# Substitutions in a minibinder against bacterial acylphosphatase

The target is a bacterial acylphosphatase.

Target sequence: MIELRATITGKVQGVRFRDYVQASASELGLFGYVKNQSDGSVFVLAQGEPEVLKSLVEYLHEGSSLSQVEGVAVEWGTASVTYDDFSLLQ

Starting binder sequence: MLRVFIEFKKKDVFENEPKYAELILSKGAFVKFIFKKKEERALLIVSLPKIKTEERAQEFKRELVVEMREIIEEFKRR

The two are predicted to dock like this:
Amino acid sequence: MIELRATITGKVQGVRFRDYVQASASELGLFGYVKNQSDGSVFVLAQGEPEVLKSLVEYLHEGSSLSQVEGVAVEWGTASVTYDDFSLLQ
Amino acid sequence: MLRVFIEFKKKDVFENEPKYAELILSKGAFVKFIFKKKEERALLIVSLPKIKTEERAQEFKRELVVEMREIIEEFKRR
């Protein structure tokens, strides 16, 4: 199972970006979580098939309607711990 | 752990991201793709856990870049 770790920078906190990510990941059947980071970025961990994960990456670049995405860093790897839902963490 | 750095046009990287990820993972390496809105090129950071010398890392990078270029050229012919 492939695991994707992404960090999204820009105007991405306080604009319902985490809700957007959770909804997008759930629609795609991906597992993992999304959370705000103390530096103002958003972190996403998602697990699934590579082409499905790429669809999520495309949503991350687009962002929610009120967000302004300035950068996306994406690390691809293999899962060591599996998730069974997609959580919005505080 | 040794790392090599590769740059390509953002569009080429974005359009071929899963293929690059699969290729690099299949060689026992790891990849991080960095996309920034204001930059024309994307940066790939490739981590090489089994390679111990800079010389072998640069050989790996040269071969990988060739394979990545071939993927870009095949994509553009479609």
């Amino acid at each position: 199972m492939i695991e994707l770790r992404a960090t999204i920078t820009g105007k991405v906190q306080g604009v319902r970006f985490r809700d957007y990510v959770q909804a997008s990941a759930s629609e795609l059947g991906l597992f993992g979580y999304v959370k705000n980071q103390s530096d103002g970025s958003v972190f996403v961990l998602a697990q699934g098939e590579p082409e499905v994960l790429k669809s999520l990456v495309e949503y991350l670049h687009e962002g929610s309607s009120l967000s302004q995405v300035e950068g996306v860093a994406v690390e691809w790897g293999t899962a060591s711990v599996t998730y069974d839902d997609f959580s919005l963490l505080q | 752990m040794l790392r090599v750095f590769i740059e390509f046009k953002k569009k080429d990287v974005f359009e071929n991201e899963p293929k690059y990820a699969e290729l690099i993972l299949s060689k026992g390496a790891f990849v991080k793709f960095i996309f920034k809105k204001k930059e024309e090129r994307a940066l790939l950071i490739v981590s090489l856990p089994k390679i111990k010398t800079e010389e072998r890392a640069q050989e790996f990078k040269r071969e990988l870049v060739v394979e990545m270029r071939e993927i870009i050229e095949e994509f553009k012919r479609r």

Every effect reported here rests on how a prediction rates the interface, so structures and outcomes alike are computed rather than measured.

## Round 1: Lys32 and Pro49

Changing binder lysine 32 to leucine and proline 49 to glutamate gives a large predicted loss against the starting design, which remains the parent. Lys32, on the binder's second strand, only grazes target Ala73, Val74 and Glu75, and the binder's loop residue Pro49 has no consistent contact. The variant cannot be placed reliably on the target, and neither substitution can be blamed alone.

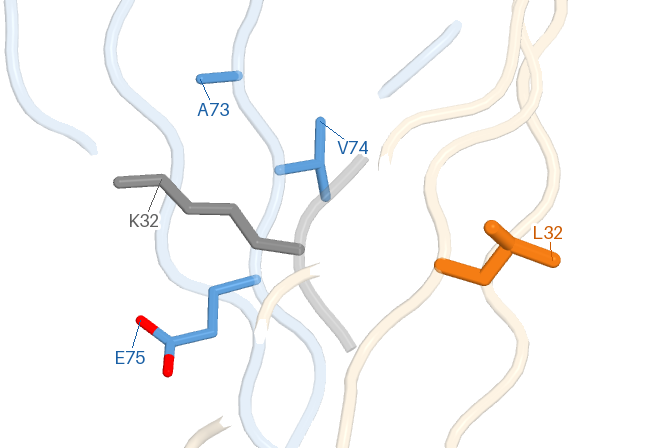
Lysine 32 (gray) to leucine (orange), overlaid on the parent's pose, with target Ala73, Val74 and Glu75 in blue. These views use one predicted model apiece and draw its polar contacts as dashes; some don't hold up in repeat predictions, and the text doesn't count them.

## Round 2: Ile34

Binder isoleucine 34 to phenylalanine ranks far lower than the parent. The isoleucine, on the second strand, makes only glancing contact with target Val72 and Ala73, and the variant has no dependable binding pose. An aromatic ring may be too bulky here, although such sparse contacts do not establish the cause.

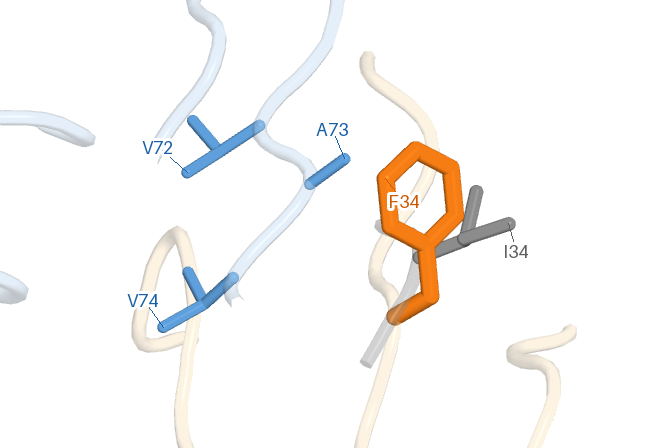
Isoleucine 34 to phenylalanine, overlaid on the parent's pose beside target Val72, Ala73 and Val74.

## Round 3: Phe33

Binder phenylalanine 33 to glutamate leaves computed binding about level, and the parent is kept. Both residues pair through the strand backbone with target Val74. The phenylalanine ring rests against target Trp76, whereas glutamate hydrogen-bonds to it, and the binder's first helix gains contacts with target Pro50 and Glu51. These additions may offset the lost aromatic packing.

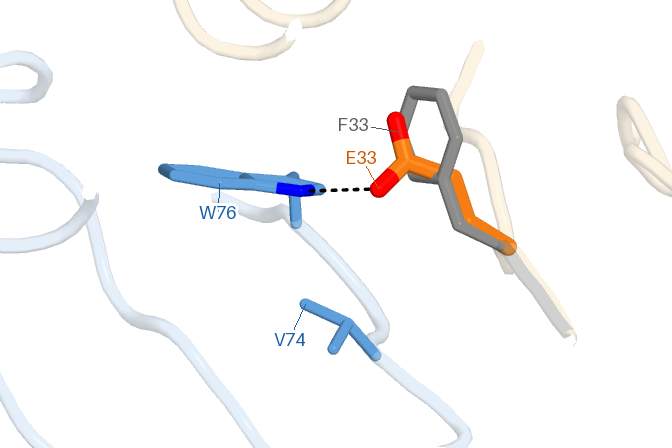
Phenylalanine 33 to glutamate, with target Val74 and Trp76.

## Round 4: Leu25

The modelled interaction gets weaker on changing binder leucine 25 to asparagine. From the first helix, leucine lies against target Trp76 and Gly77, which the polar asparagine hardly reaches. The backbone hydrogen bond between binder Val31 and target Trp76 also disappears. Nonpolar cover for this patch appears useful, and leucine stays.

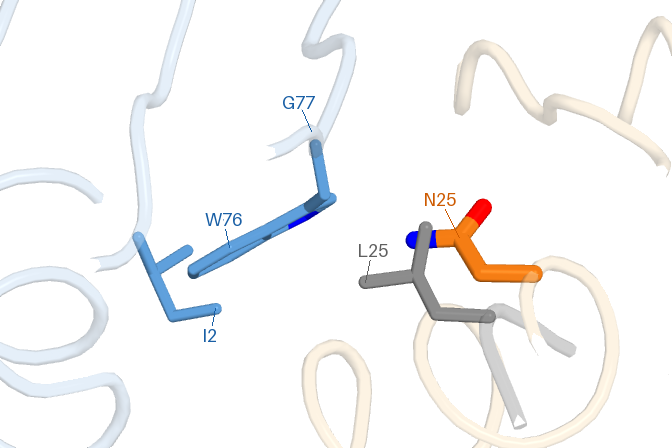
Leucine 25 to asparagine, with target Ile2, Trp76 and Gly77.

## Round 5: Ala21

Binder alanine 21 to isoleucine comes out far behind in the prediction. The alanine methyl group, on the first helix, sits directly against target Trp76, while the variant's placement is too uncertain to assign contacts. A larger, branched side chain probably does not fit between the helix and the tryptophan ring.

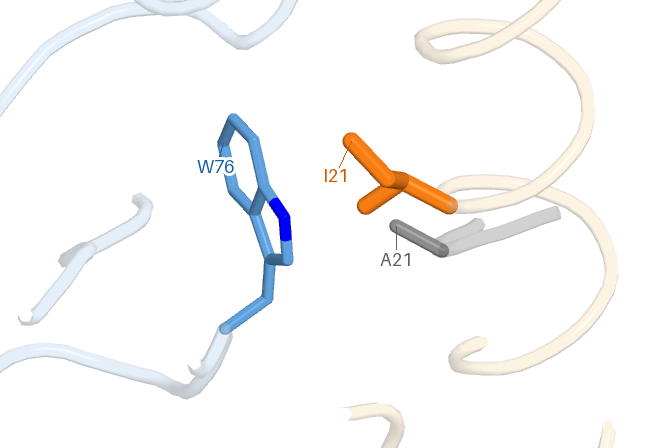
Alanine 21 to isoleucine, with target Trp76.

## Round 6: Phe14

Changing binder phenylalanine 14 to arginine gives a predicted gain, and this variant becomes the parent. Phenylalanine, on the first helix, contacts target Lys54, Glu58 and His61 and makes a backbone hydrogen bond to that lysine. Arginine keeps the His61 contact and forms a salt bridge with Glu58.

Pairing a positive charge with this acidic residue on the target helix plausibly explains the gain. It comes even though binder Glu17 loses its salt bridge to target Lys54 and binder Val31 loses its backbone bond to target Trp76.

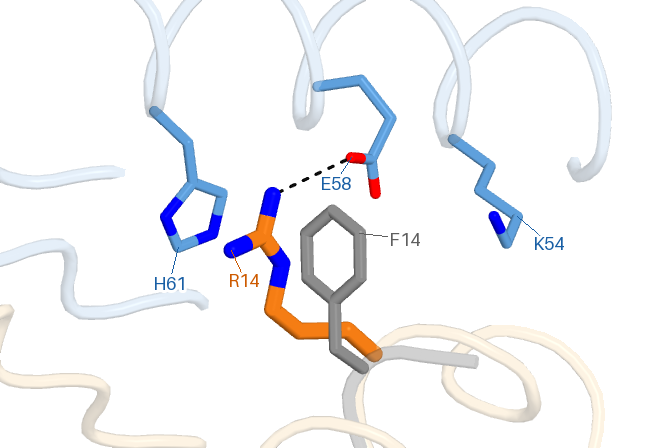
Phenylalanine 14 to arginine, with target Lys54, Glu58 and His61.

## Round 7: Lys37

Binder lysine 37 to arginine ranks about even with the parent and is not carried forward. Either residue in this loop touches target Glu70 and hydrogen-bonds to its backbone. Arginine adds a salt bridge to the same glutamate, but the extra pairing may count for little where a positive charge is already present.

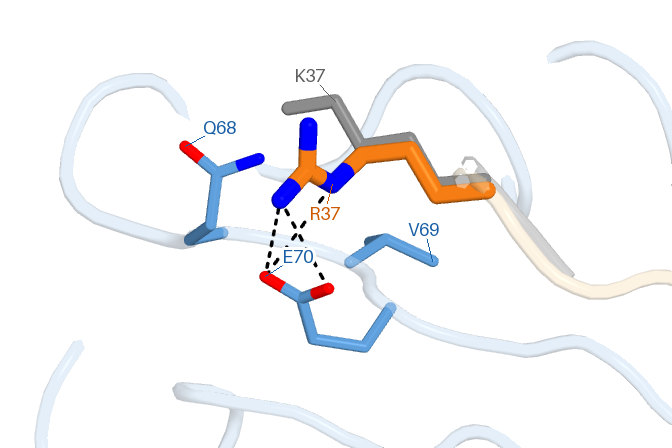
Lysine 37 to arginine, with target Gln68, Val69 and Glu70.

## Round 8: Lys32 and Lys37

With binder lysine 32 changed to phenylalanine and lysine 37 to leucine, computed binding goes down sharply. Lys32 contacts target Glu75 in this parent, and phenylalanine extends that contact to target Ala73 and Val74. Binder Leu37 retains the packing and backbone bond with target Glu70. Each substitution removes a positive charge beside a target glutamate, a possible cause of the loss, but their effects cannot be separated.

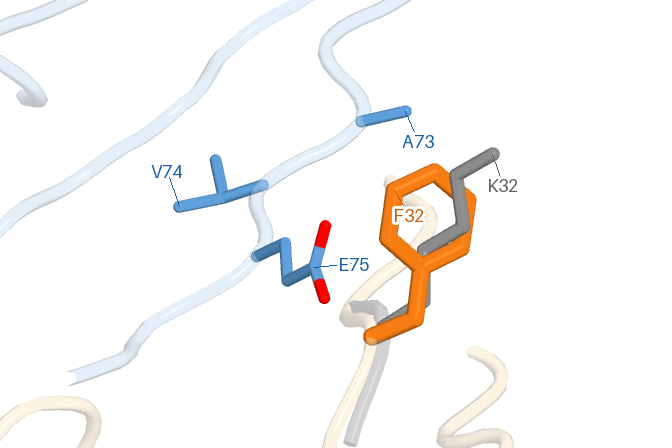
Lysine 32 to phenylalanine, with target Ala73, Val74 and Glu75.

## Round 9: Glu17

Binder glutamate 17 to glutamine makes no clear difference in the prediction, so glutamate stays. Both side chains extend from the first helix to lie against target Trp76 and hydrogen-bond to it. With the salt bridge to target Lys54 already absent from this parent, the negative charge appears dispensable.

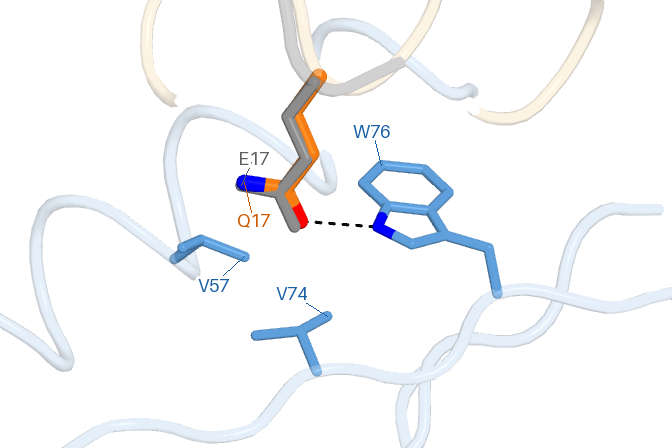
Glutamate 17 to glutamine, with target Val57, Val74 and Trp76.

## Round 10: Phe35

Binder phenylalanine 35 to isoleucine ranks lower than the parent. From the second strand, the ring touches both His61 and Val72 of the target. Isoleucine keeps the His61 contact and the backbone bond to Val72 but loses the packing against that valine, suggesting that it fills the site less completely.

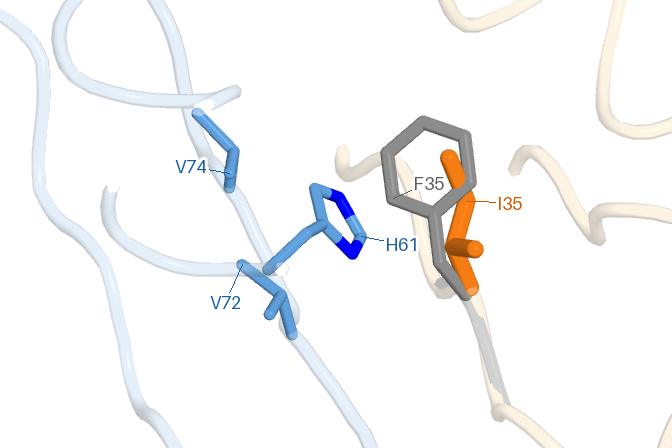
Phenylalanine 35 to isoleucine, with target His61, Val72 and Val74.

## Round 11: Pro18

Changing binder proline 18 to glycine produces a predicted loss. Proline, in the first helix, nestles against target Pro50, Lys54 and Trp76, whereas glycine only brushes Trp76. Binder Arg14 gains a backbone hydrogen bond to target Lys54, but this apparently cannot make up for the missing nonpolar surface.

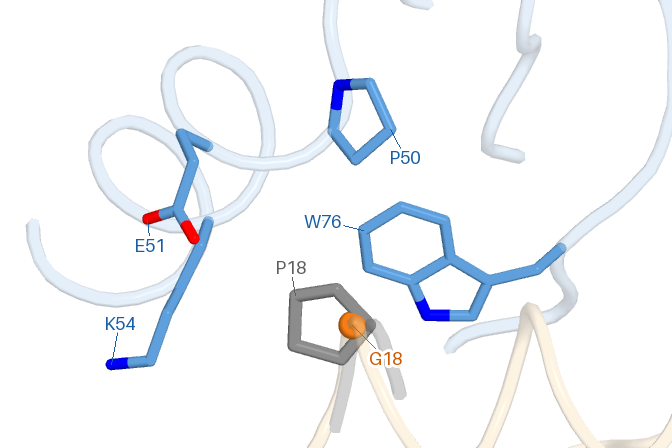
Proline 18 to glycine, with target Pro50, Glu51, Lys54 and Trp76.

## Round 12: Phe35

When binder phenylalanine 35 is changed to histidine, the modelled interaction gets much weaker. Like isoleucine, histidine keeps the contact with target His61 and the backbone bond to target Val72 while losing the valine packing. Binder Val31 regains its backbone bond to target Trp76, without rescuing the variant. The larger loss suggests that a polar ring suits this partly hydrophobic site even less than an aliphatic side chain does.

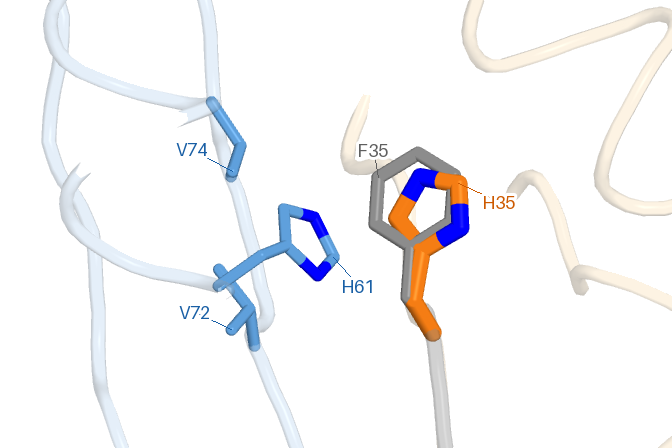
Phenylalanine 35 to histidine, with target His61, Val72 and Val74.

## Round 13: Ala21

Binder alanine 21 to valine comes out behind in the prediction. Valine still touches target Trp76, but binder Pro18 no longer does. The extra bulk may hold the helix away from the tryptophan, consistent with the greater penalty for isoleucine.

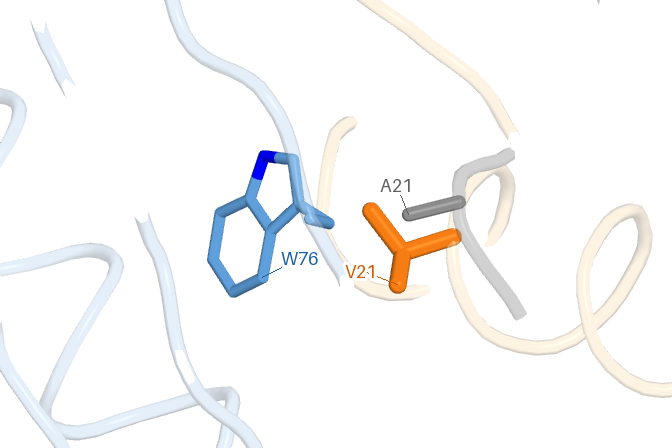
Alanine 21 to valine, with target Trp76.

## Round 14: Ala21

Binder alanine 21 to tyrosine brings a large predicted loss. Tyrosine contacts target Gly77 as well as Trp76, and binder Phe35 picks up target Val74, so the contacts alone do not explain the result. All three larger residues rank below alanine, which points to a tight limit on size.

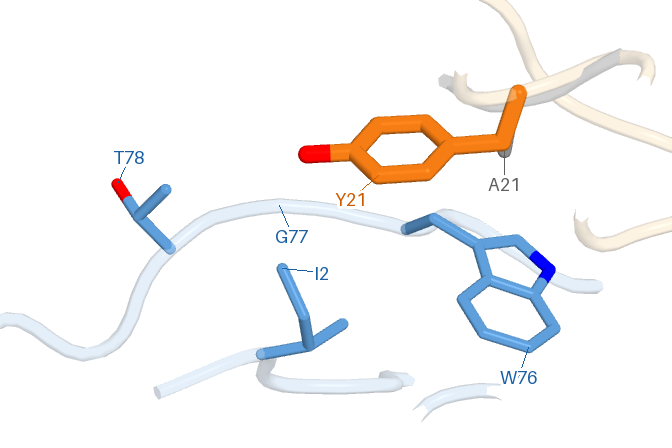
Alanine 21 to tyrosine, with target Ile2, Trp76, Gly77 and Thr78.

## Round 15: Phe33 and Ile34

Together, binder phenylalanine 33 to leucine and isoleucine 34 to methionine rank lower than the parent. Leucine preserves the backbone bond to target Val74 but loses the ring's packing against target Val74 and Trp76, and binder Pro18 also parts from that tryptophan. Methionine, like isoleucine, only skims target Val72 and Ala73. Reduced packing is a plausible cause, though neither substitution is tested alone.

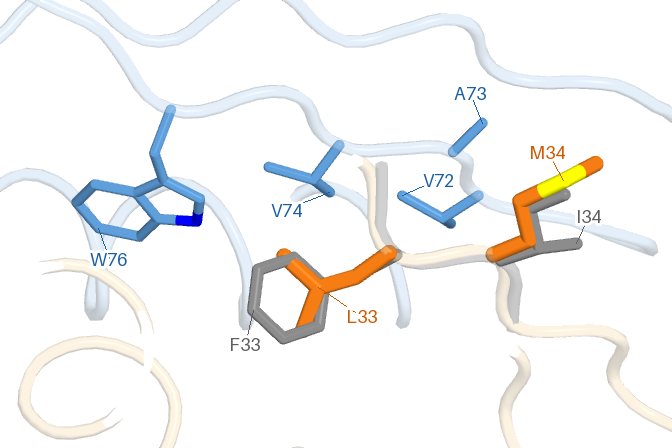
Phenylalanine 33 to leucine and isoleucine 34 to methionine, with target Val72, Ala73, Val74 and Trp76.

## Round 16: Pro18

On changing binder proline 18 to tryptophan, computed binding goes up, and the variant becomes the parent. Tryptophan keeps the contacts with target Pro50 and Trp76, gives up target Lys54 and reaches target Ile2. Its broad ring probably covers this hydrophobic patch more fully, in keeping with the loss seen for glycine.

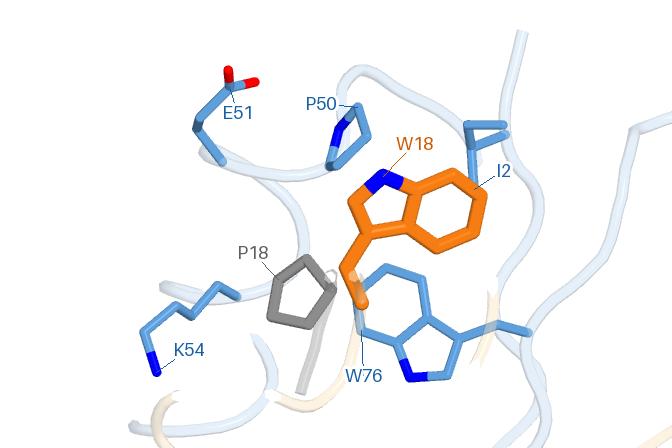
Proline 18 to tryptophan, with target Ile2, Pro50, Glu51, Lys54 and Trp76.

## Round 17: Phe33

Binder phenylalanine 33 to glycine weakens the modelled interaction. The backbone bond to target Val74 survives, but packing against target Val74 and Trp76 is gone. Alongside the glutamate and leucine variants, this suggests that the position needs a side chain that engages Trp76, whether by packing or by hydrogen bonding.

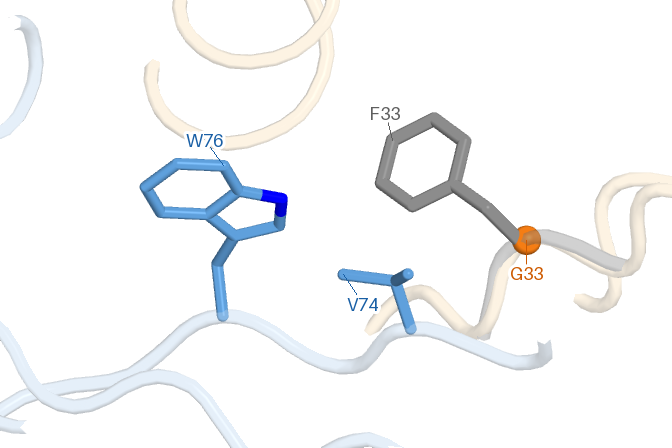
Phenylalanine 33 to glycine, with target Val74 and Trp76.

## Round 18: Tyr20 and Arg78

Binder tyrosine 20 to leucine, combined with arginine 78 to glutamine, comes out ahead in the prediction, and both substitutions are kept. Neither position 20 in the first helix nor position 78 at the chain's end touches the target consistently, before or after. The contacts therefore do not explain the gain, and it cannot be assigned to either substitution.

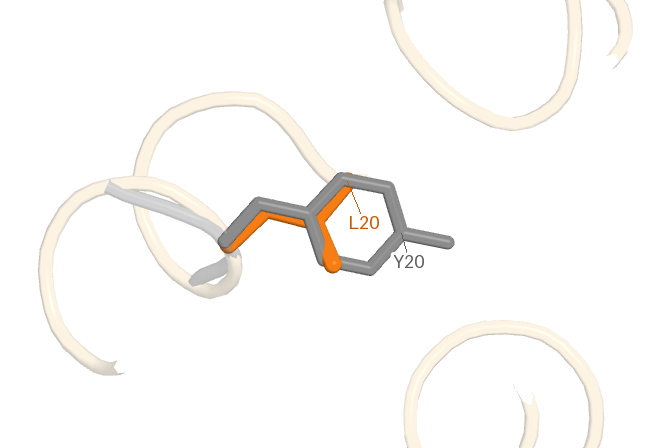
Tyrosine 20 to leucine, with no target residue near enough to be drawn.

## The best design and what the target favors

The highest-ranked design carries Arg14, Trp18, Leu20 and Gln78. It ranks far higher than the starting design, and its interface is predicted with confidence.

Final binder sequence: MLRVFIEFKKKDVRENEWKLAELILSKGAFVKFIFKKKEERALLIVSLPKIKTEERAQEFKRELVVEMREIIEEFKRQ

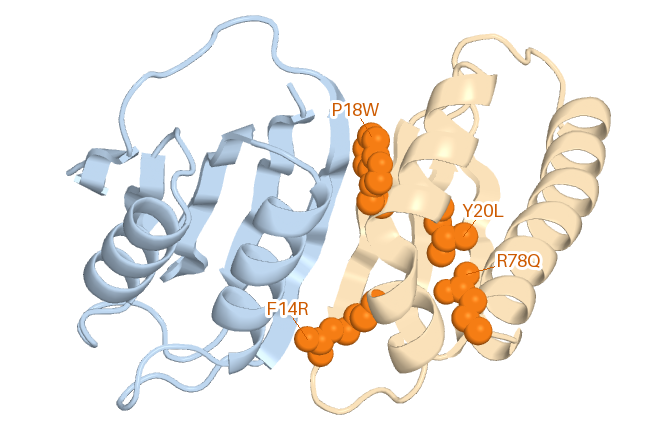
The final complex, with the target in pale blue, the binder in pale orange and the side chains that differ from the start as orange spheres.

The predictions favor a binder that pairs along the target's strand, with backbone hydrogen bonds from binder positions 33, 35 and 37 to target Val74, Val72 and Glu70, respectively. Around target Trp76, they favor a large aromatic residue at binder position 18, a small alanine at 21, a nonpolar leucine at 25 and a side chain at 33 that reaches the ring. Either glutamate or glutamine supplies the hydrogen bond from position 17. Beside target His61, phenylalanine is preferred at binder position 35, and arginine at 14 complements target Glu58.

The changes to avoid are added bulk at binder position 21, glycine at 18 or 33, phenylalanine at 34, and a smaller or polar residue at 35. The predictions also disfavor making binder positions 32 and 37 both hydrophobic, where lysines face target Glu75 and Glu70.